# Designing a minibinder against an HD-GYP protein

The target is an HD-GYP domain-containing protein from Anaerosporomusa subterranea, possibly just one domain of it.

Target sequence: MGGLTNELTSFIKFAKAIDARNSCNGKHSERVAKLMVDFAEHLAFSREEINLAYLSGVMHDIGKIGVPEIILNKPARLTKREFAIVKRHPGVGAEMLSGISGFEKIAEAVRYHHERVDGKGYPYGLQGQRIPFLSRMLALCDAYDAMTTIRCYRKPFTSDRALGEIAQLSGTQFDPEISREFTSIVVDSQGV

Starting binder, 63 residues: EIFDEDDLIILLLKMFKIFMKIAKKDGYDPEEYRKWFVKFIKEFFKEYGNEEMFEKFMEKLDK

A model of the two together, with the target as the first chain:
């Protein structure tokens, strides 16, 4: 995407504002977007595809506007009802983005970013390669950031521990091929 | 000629309509959802706009 329209700039600001509602992790979507770009560059994506990866990362949690702040920032385990509210954010976000011309692929990526390759994810229980490629990338980048970033109530994992968790979930939560490529990027950035 | 205040407000009203439709479909309490959305938009205009823009948004929302 060569230039940004005013509509696009407004949506990026809106997505960042939604992300900032999380009192302990207000830059999560920006970090996920950077991981998505790094990943897309490693995979030799075109410039347009890299821009889609970026926007998918920035926008992936936009549907959390539908989650009350008291639930979003609760310092304790969510009830089943509260978690059901949180689980709706991929669908909410995708519906918002589907209303914007040209965002169809971004909306698709967002809708399925909590699907698991074993079919036990949400919202539809898609399996394997029926999950869009960008969604499978998002699932990894989102999880990695969640593990390696400071939270109000726990210390972050090291990269090595986070990669170990990803390896154990390869083939269930995460796409095995995408997991291997992601691990390669992280290991190379460590210089060892 | 680019972006103006009315364009942003219209966009946010469109997003509100989508949110309310989804909330009703997914069994959210529409009144609670409206309260959360309005609170968020108020904070958004405090950070990236002003009180006048929020009031204009609310006037159009209440129509």
């Amino acid at each position: 995407m060569g230039g940004l329209t005013n509509e696009l700039t407004s949506f990026i600001k809106f997505a960042k504002a939604i992300d900032a509602r999380n009192s302990c992790n207000g830059k999560h979507s920006e970090r996920v977007a950077k991981l998505m770009v790094d990943f897309a560059e490693h995979l030799a994506f075109s410039r347009e595809e890299i821009n889609l990866a970026y926007l998918s990362g920035v926008m992936h949690d936009i549907g959390k506007i539908g989650v009350p702040e008291i639930i979003l920032n609760k310092p304790a385990r969510l009830t089943k009802r509260e978690f059901a509210i949180v689980k709706r954010h991929p669908g909410v976000g995708a519906e918002m983005l589907s209303g914007i011309s040209g965002f169809e692929k971004i909306a698709e990526a967002v809708r399925y970013h909590h699907e698991r390759v074993d079919g036990k994810g949400y919202p539809y229980g898609l399996q394997g390669q029926r999950i869009p490629f960008l969604s499978r990338m998002l699932a990894l980048c989102d999880a990695y950031d969640a593990m390696t970033t400071i939270r109000c109530y726990r210390k972050p994992f090291t990269s090595d521990r986070a990669l170990g968790e990803i390896a154990q979930l390869s083939g269930t939560q995460f796409d095995p091929e995408i997991s291997r490529e992601f691990t390669s990027i992280v290991v190379d950035s460590q210089g060892v | 000629e680019i972006f103006d205040e009315d364009d942003l407000i219209i966009l946010l009203l469109k997003m509100f309509k989508i949110f309310m439709k989804i909330a009703k479909k997914d069994g959210y309490d529409p009144e609670e959802y409206r309260k959360w959305f309005v609170k968020f938009i108020k904070e958004f205009f405090k950070e990236y706009g002003n009180e006048e823009m929020f009031e204009k948004f609310m006037e159009k929302l209440d129509k």

The site spans target helices bearing Phe11, Phe14, Ile65 and Met96, along with loop residues such as Pro68 and Ile100. Its charged residues include Lys13, Arg21, Arg88 and Glu95.

All structures and binding outcomes here are computed by a model, not measured. Each candidate makes substitutions in the template, the best binder so far, and is compared with it.

## The two binder helices

Does Leu8→Phe, in the first helix, weaken binding? The starting design has no reliable placement on the target, so Leu8 has no contacts to go by.

Prediction: No, it strengthens it, and this candidate becomes the template. Phe8 packs against target Ser10, Phe11 and Phe14. Its ring probably anchors the helix among these aromatic neighbours.

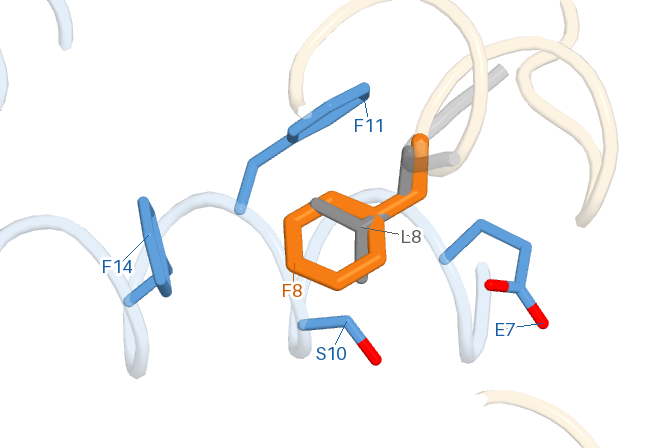
Leu8→Phe near target Ser10, Phe11 and Phe14, with the old binder overlaid on the new pose (old side chain gray, new orange, target residues blue). In every panel, a dashed line is a polar contact in that particular model; a bond that most other predictions lack is treated as absent in the text.

Does binding survive Trp36→Glu intact? In the second helix, Trp36 rests on target Arg21 and Ile65.

Prediction: Yes, essentially intact, and the template stays. Glu36 only grazes target Pro68 and Glu69, so the tryptophan's packing seems dispensable here.

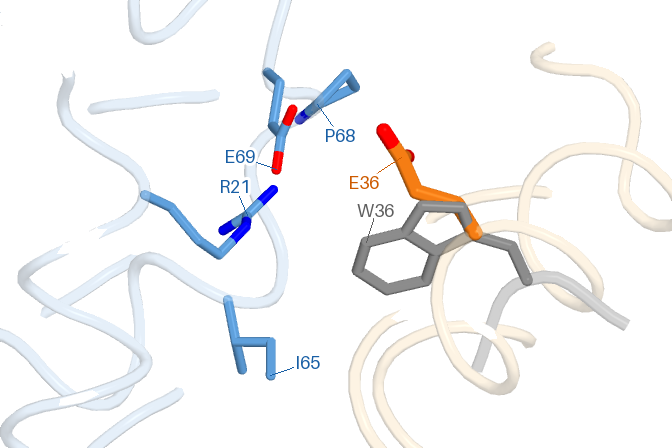
Trp36→Glu with target Arg21, Ile65, Pro68 and Glu69.

Could Phe19→His weaken the interaction? Phe19, in the first helix, lies against target Ile65 and Gly66.

Prediction: Unlikely; it should stay similar, and Phe19 is kept. Histidine makes the same contacts, suggesting that a more polar ring also serves.

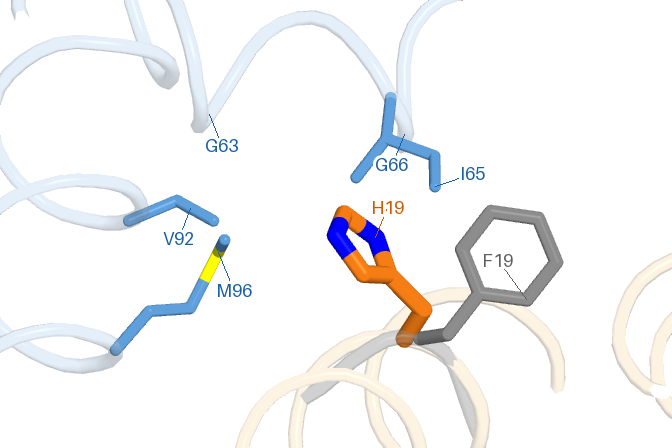
Phe19→His with target Ile65 and Gly66.

Does Ile18→Lys weaken binding? The neighbouring Ile18 packs on target Val92, Glu95 and Met96.

Prediction: No, binding looks unaffected, and the template is unchanged. Lys18 keeps only target Glu95, now with a salt bridge that may offset the lost packing. Binder Asp26 gains target Ile85, while Phe8 loses target Ser10.

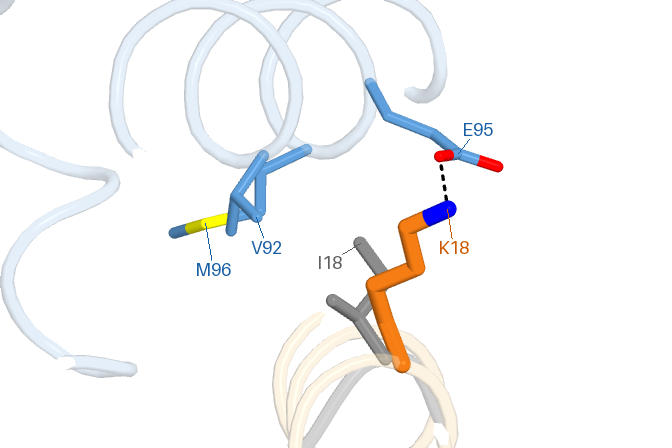
Ile18→Lys with target Val92, Glu95 and Met96.

Does binding survive Tyr33→Lys intact? Tyr33, in the second helix, just brushes target Pro68.

Prediction: Yes, and it improves, so Lys33 joins the template. The contacts do not explain why: Lys33 has no steady partner, Phe19 loses target Gly66, and Trp36 loses target Ile65.

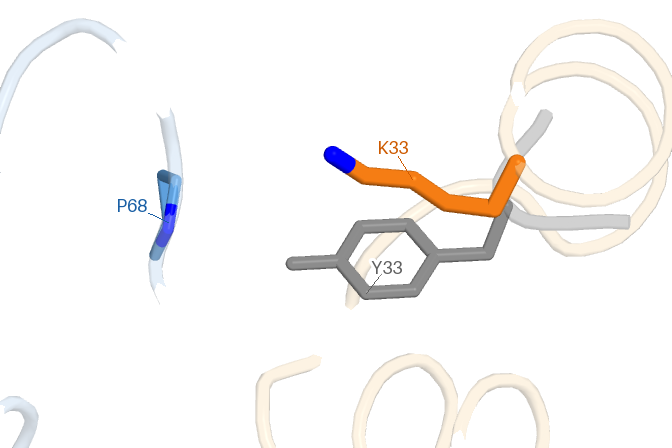
Tyr33→Lys with target Pro68.

## The aromatic patch and its surroundings

Could Phe8→Trp with Leu11→Asp weaken the interaction? Phe8 covers target Ser10, Phe11 and Phe14, and Leu11, a turn along, meets target Phe11 and Ile100.

Prediction: Yes, it likely weakens it, and neither is kept. The binder shifts to a different pose. Trp8 lies on target Pro68, while Asp11 forms a salt bridge with target Arg21 and a hydrogen bond to the backbone of target Glu69, pressing close to that residue's like charge. The original hydrophobic patch may reject the charge, the larger ring, or both.

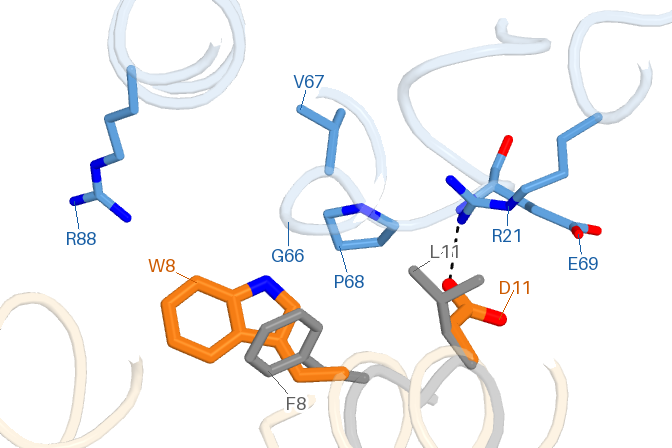
Leu11→Asp and Phe8→Trp near target Arg21, Pro68 and Glu69, with the old binder overlaid on the new pose.

Does Asp7→Pro with Phe8→Leu weaken binding? Asp7 grazes target Phe11, and Phe8 sits on target Ser10, Phe11 and Phe14.

Prediction: Yes, severely, and the template stands. The model cannot place this binder reliably. Restoring Leu8 undoes the first gain, and proline may also distort the helix.

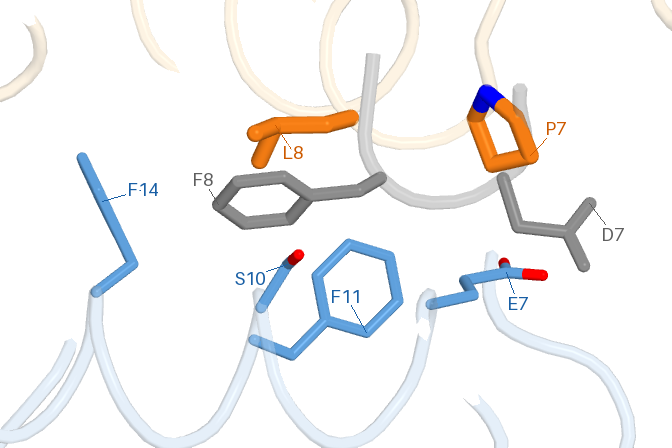
Phe8→Leu and Asp7→Pro with target Ser10, Phe11 and Phe14.

Does binding survive Asp4→Thr with Lys14→Arg intact? Asp4, in the opening loop, skims target Glu7. Lys14, in the first helix, hydrogen-bonds to the backbone of target Glu95 and packs on target Met96.

Prediction: Yes, and it improves; both enter the template. Thr4 still skims target Glu7, and Arg14 keeps the hydrogen bond without the packing. Trp36 regains target Ile65, while Phe8 loses target Phe14. Removing an acid near target Glu7 may help, as may arginine's broader hydrogen-bonding group, but their shares are unknown.

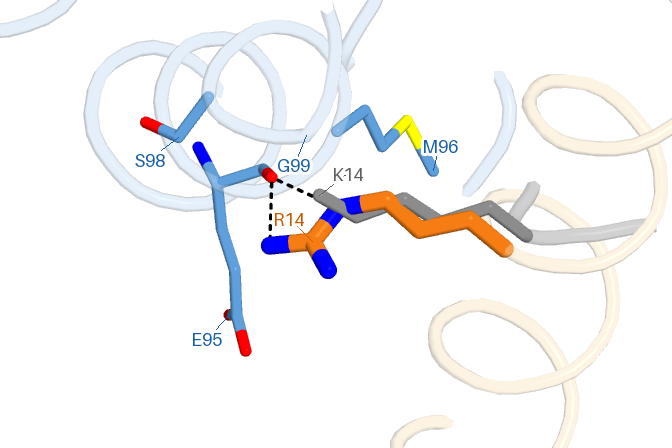
Lys14→Arg with target Glu95 and Met96.

Could Glu5→Asp with Ile41→Ala weaken the interaction? Glu5, in the first helix, hardly reaches target Glu7, while Ile41, in the second, packs on target Phe14.

Prediction: Yes, it likely weakens it greatly, so both are dropped. No dependable pose emerges. Alanine may leave a gap beside target Phe14, though Asp5 could contribute.

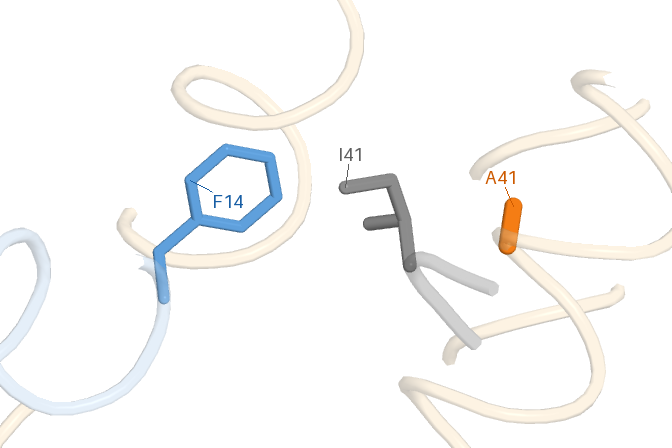
Ile41→Ala with target Phe14.

## Around target Met96 and Arg88

Does Thr4→Ile with Ile18→Val weaken binding? Thr4 grazes target Glu7, and Ile18 now rests on target Glu95 and Met96.

Prediction: Yes, it does, and neither is kept. Ile4 has no steady contact, while Val18 holds both partners and adds target Val92. Phe8 regains target Phe14, but Phe3 loses target Ile100, which might account for the decline.

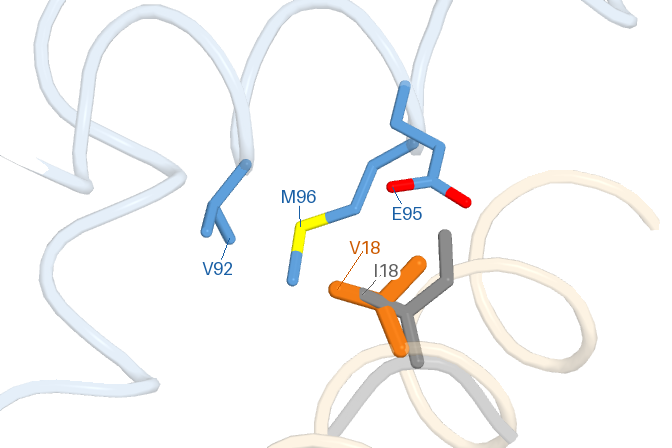
Ile18→Val with target Val92, Glu95 and Met96.

Does binding survive Met15→Lys with Tyr28→Leu intact? Met15, in the first helix, nestles among target Phe14, Ile62 and Met96. Tyr28, in the loop between the helices, brushes target Pro68.

Prediction: No, it weakens sharply, and the template stays. The binder has no convincing placement. A charge in that hydrophobic pocket is the likelier cause, though it is not tested alone.

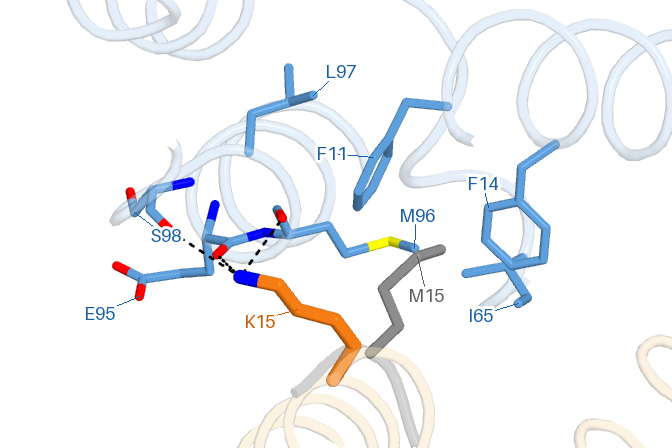
Met15→Lys with target Phe14, Ile65 and Met96.

Could Lys25→Phe with Phe37→Ala weaken the interaction? Lys25, late in the first helix, lies near the like charge of target Arg88. Phe37, in the second, packs on target Ile65.

Prediction: Yes, it likely weakens it greatly; both are discarded. Phe25 and Ala37 only graze those partners. Arg14 loses its bond to target Glu95, Met15 loses target Ile62, and Ile18 loses target Met96. Removing the Phe37 ring may loosen the interface more than relieving the repulsion helps.

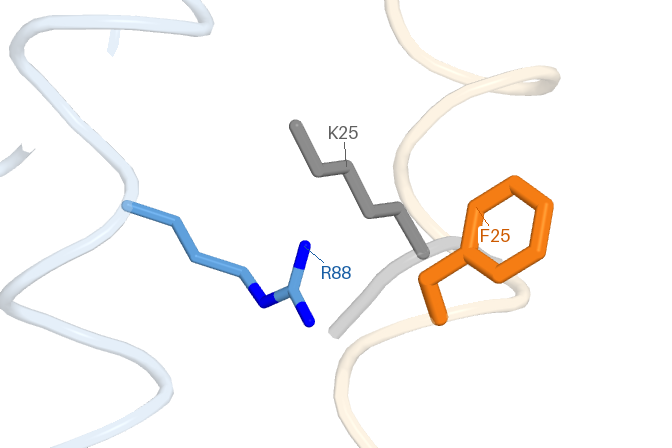
Lys25→Phe with target Arg88, the old binder overlaid on the new pose.

## The ends and middle of the first helix

Does Phe3→Glu with Asp26→Asn weaken binding? Phe3, in the opening loop, packs on target Glu7, Leu8, Phe11 and Ile100 and makes a backbone hydrogen bond to target Thr5. Asp26, at the helix's far end, forms a salt bridge with target Arg88.

Prediction: Yes, drastically, and neither is adopted. The pose becomes uncertain. The pair removes both a hydrophobic anchor and a charge pairing, and either loss could matter.

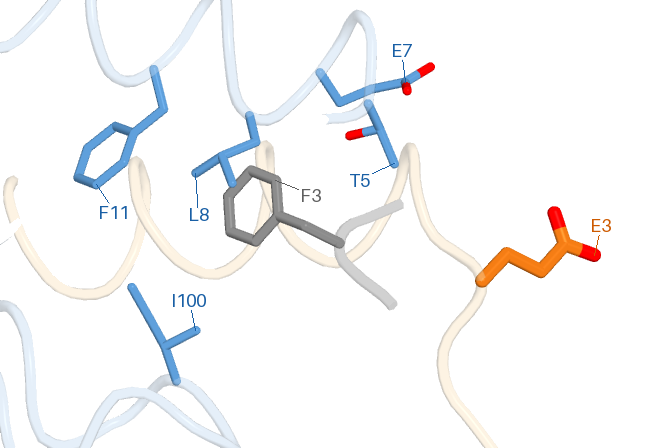
Phe3→Glu near target Leu8, Phe11 and Ile100, with the candidate overlaid on the template's pose.

Does binding survive Glu5→Val with Arg14→Ala intact? Glu5 brushes target Glu7, and Arg14 hydrogen-bonds to the backbone of target Glu95.

Prediction: No, it weakens greatly, and the template holds. No trustworthy pose is found. Alanine cannot make that side-chain bond, but both candidates that alter Glu5 fare badly, so it may matter too.

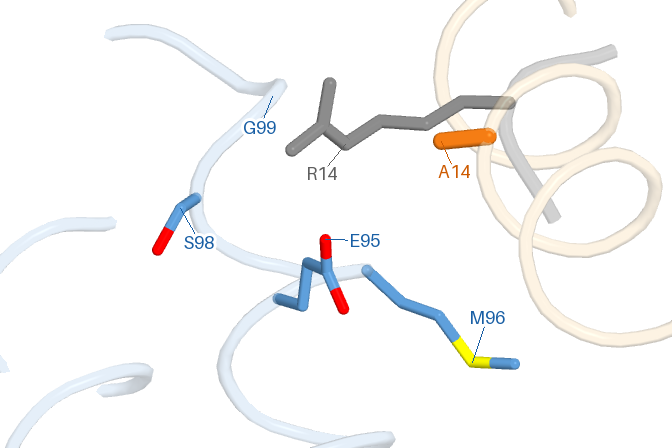
Arg14→Ala with target Glu95 and Met96.

Could Ile18→Leu weaken the interaction? Ile18 lies on target Glu95 and Met96.

Prediction: Yes, it likely does, so Ile18 stays. Leucine keeps both partners, but Phe37 loses target Ile65 while Met15 gains target Ile18. The different branching may nudge the helices, without a salt bridge like lysine's to compensate.

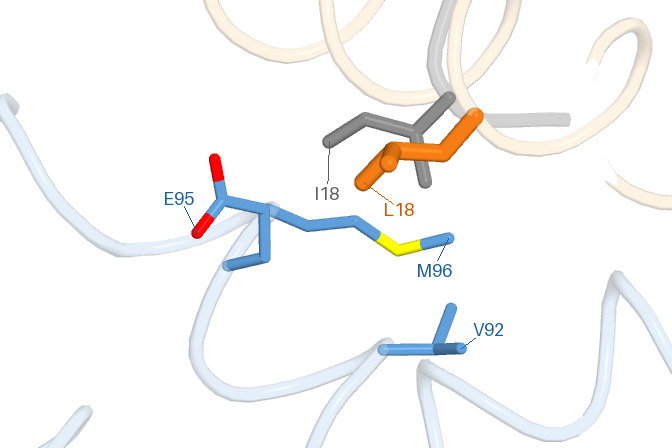
Ile18→Leu with target Val92, Glu95 and Met96.

## The core and rim of the interface

Does Met15→Lys with Phe40→Met weaken binding? Met15 contacts target Phe14, Ile62 and Met96. Phe40, in the second helix, spans target Phe14, Ala17, Ile18, Arg21 and Ile65.

Prediction: Yes, severely, and both are rejected. Again the model finds no reliable placement with Lys15, consistent with a cost for burying charge. Losing the broad Phe40 ring may add to it.

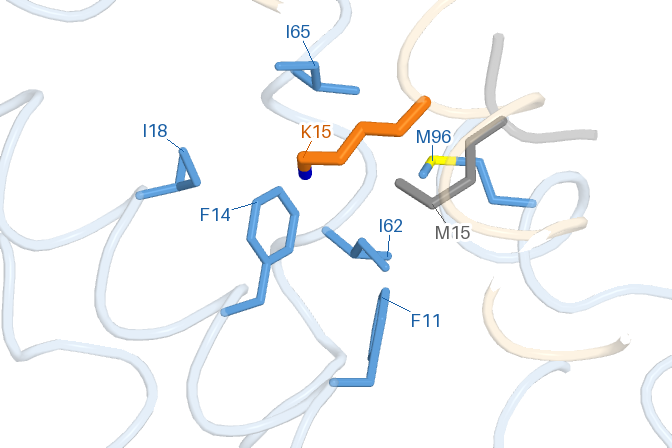
Met15→Lys with target Phe14, Ile62 and Met96.

Does binding survive Glu1→Arg with Phe3→Tyr intact? In the opening loop, Glu1 grazes target Thr5. Phe3 bonds to that residue through the backbone and packs on target Glu7, Leu8, Phe11 and Ile100.

Prediction: Yes, and it improves, giving a new template. Both new residues hydrogen-bond to the backbone of target Ser101. Tyr3 packs on target Leu8, Ile100 and Phe103, and Phe8 regains target Phe14. The pair probably fastens the binder's tip to this target loop.

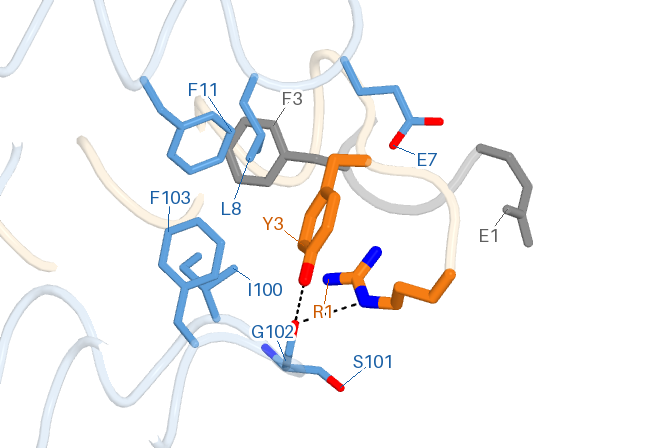
Phe3→Tyr and Glu1→Arg with target Ile100, Ser101 and Phe103.

Could Ile41→Val with Tyr48→Asn weaken the interaction? In the second helix, Ile41 packs on target Phe14 and Tyr48 on target Lys13.

Prediction: Unlikely; it should strengthen it, and both are kept. Val41 preserves its contact, while Asn48 hydrogen-bonds to target Lys13. A polar partner plausibly suits that lysine better, though valine may share the credit.

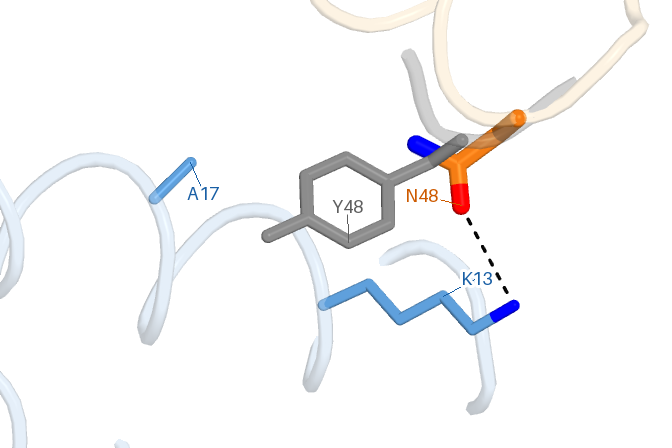
Tyr48→Asn with target Lys13 and Ala17.

## What the target wants

This last candidate is the best overall, with a confidently modelled interface and far better predicted binding than the start. It carries Glu1→Arg, Phe3→Tyr, Asp4→Thr, Leu8→Phe, Lys14→Arg, Tyr33→Lys, Ile41→Val and Tyr48→Asn.

Final binder: RIYTEDDFIILLLRMFKIFMKIAKKDGYDPEEKRKWFVKFVKEFFKENGNEEMFEKFMEKLDK

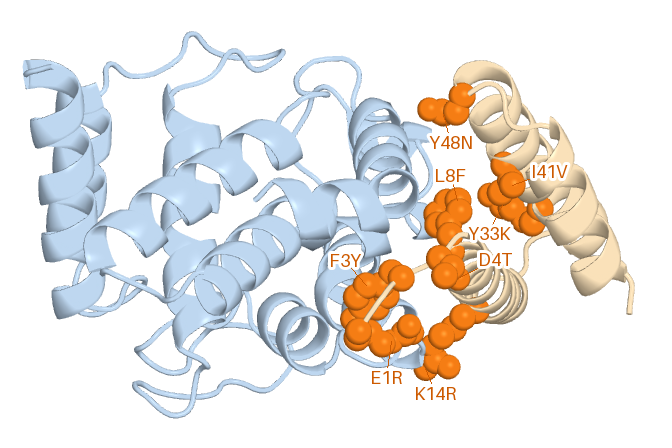
The final complex, target pale blue and binder pale orange, with side chains that differ from the start as orange spheres.

The predictions favor a hydrophobic core over target Phe11, Phe14, Ile65 and Met96. Binder Phe8 has the clearest support, joined by Leu11, Met15, Phe37, Phe40 and a branched residue at 41. Position 18 prefers isoleucine to leucine and tolerates lysine, while 19 accepts histidine and 36 accepts glutamate.

At the rim, they favor an aromatic at binder position 3, with Tyr3 and Arg1 bonding to the backbone of target Ser101. They also favor Arg14 reaching the backbone of target Glu95, Asp26 facing target Arg88, and Asn48 meeting target Lys13. Lys33 helps without an evident contact.

The predictions argue against charge at binder positions 3, 11 or 15, proline at 7, replacing Glu5, and alanine at 14, 37 or 41. These warnings all come from paired substitutions, so each is tentative.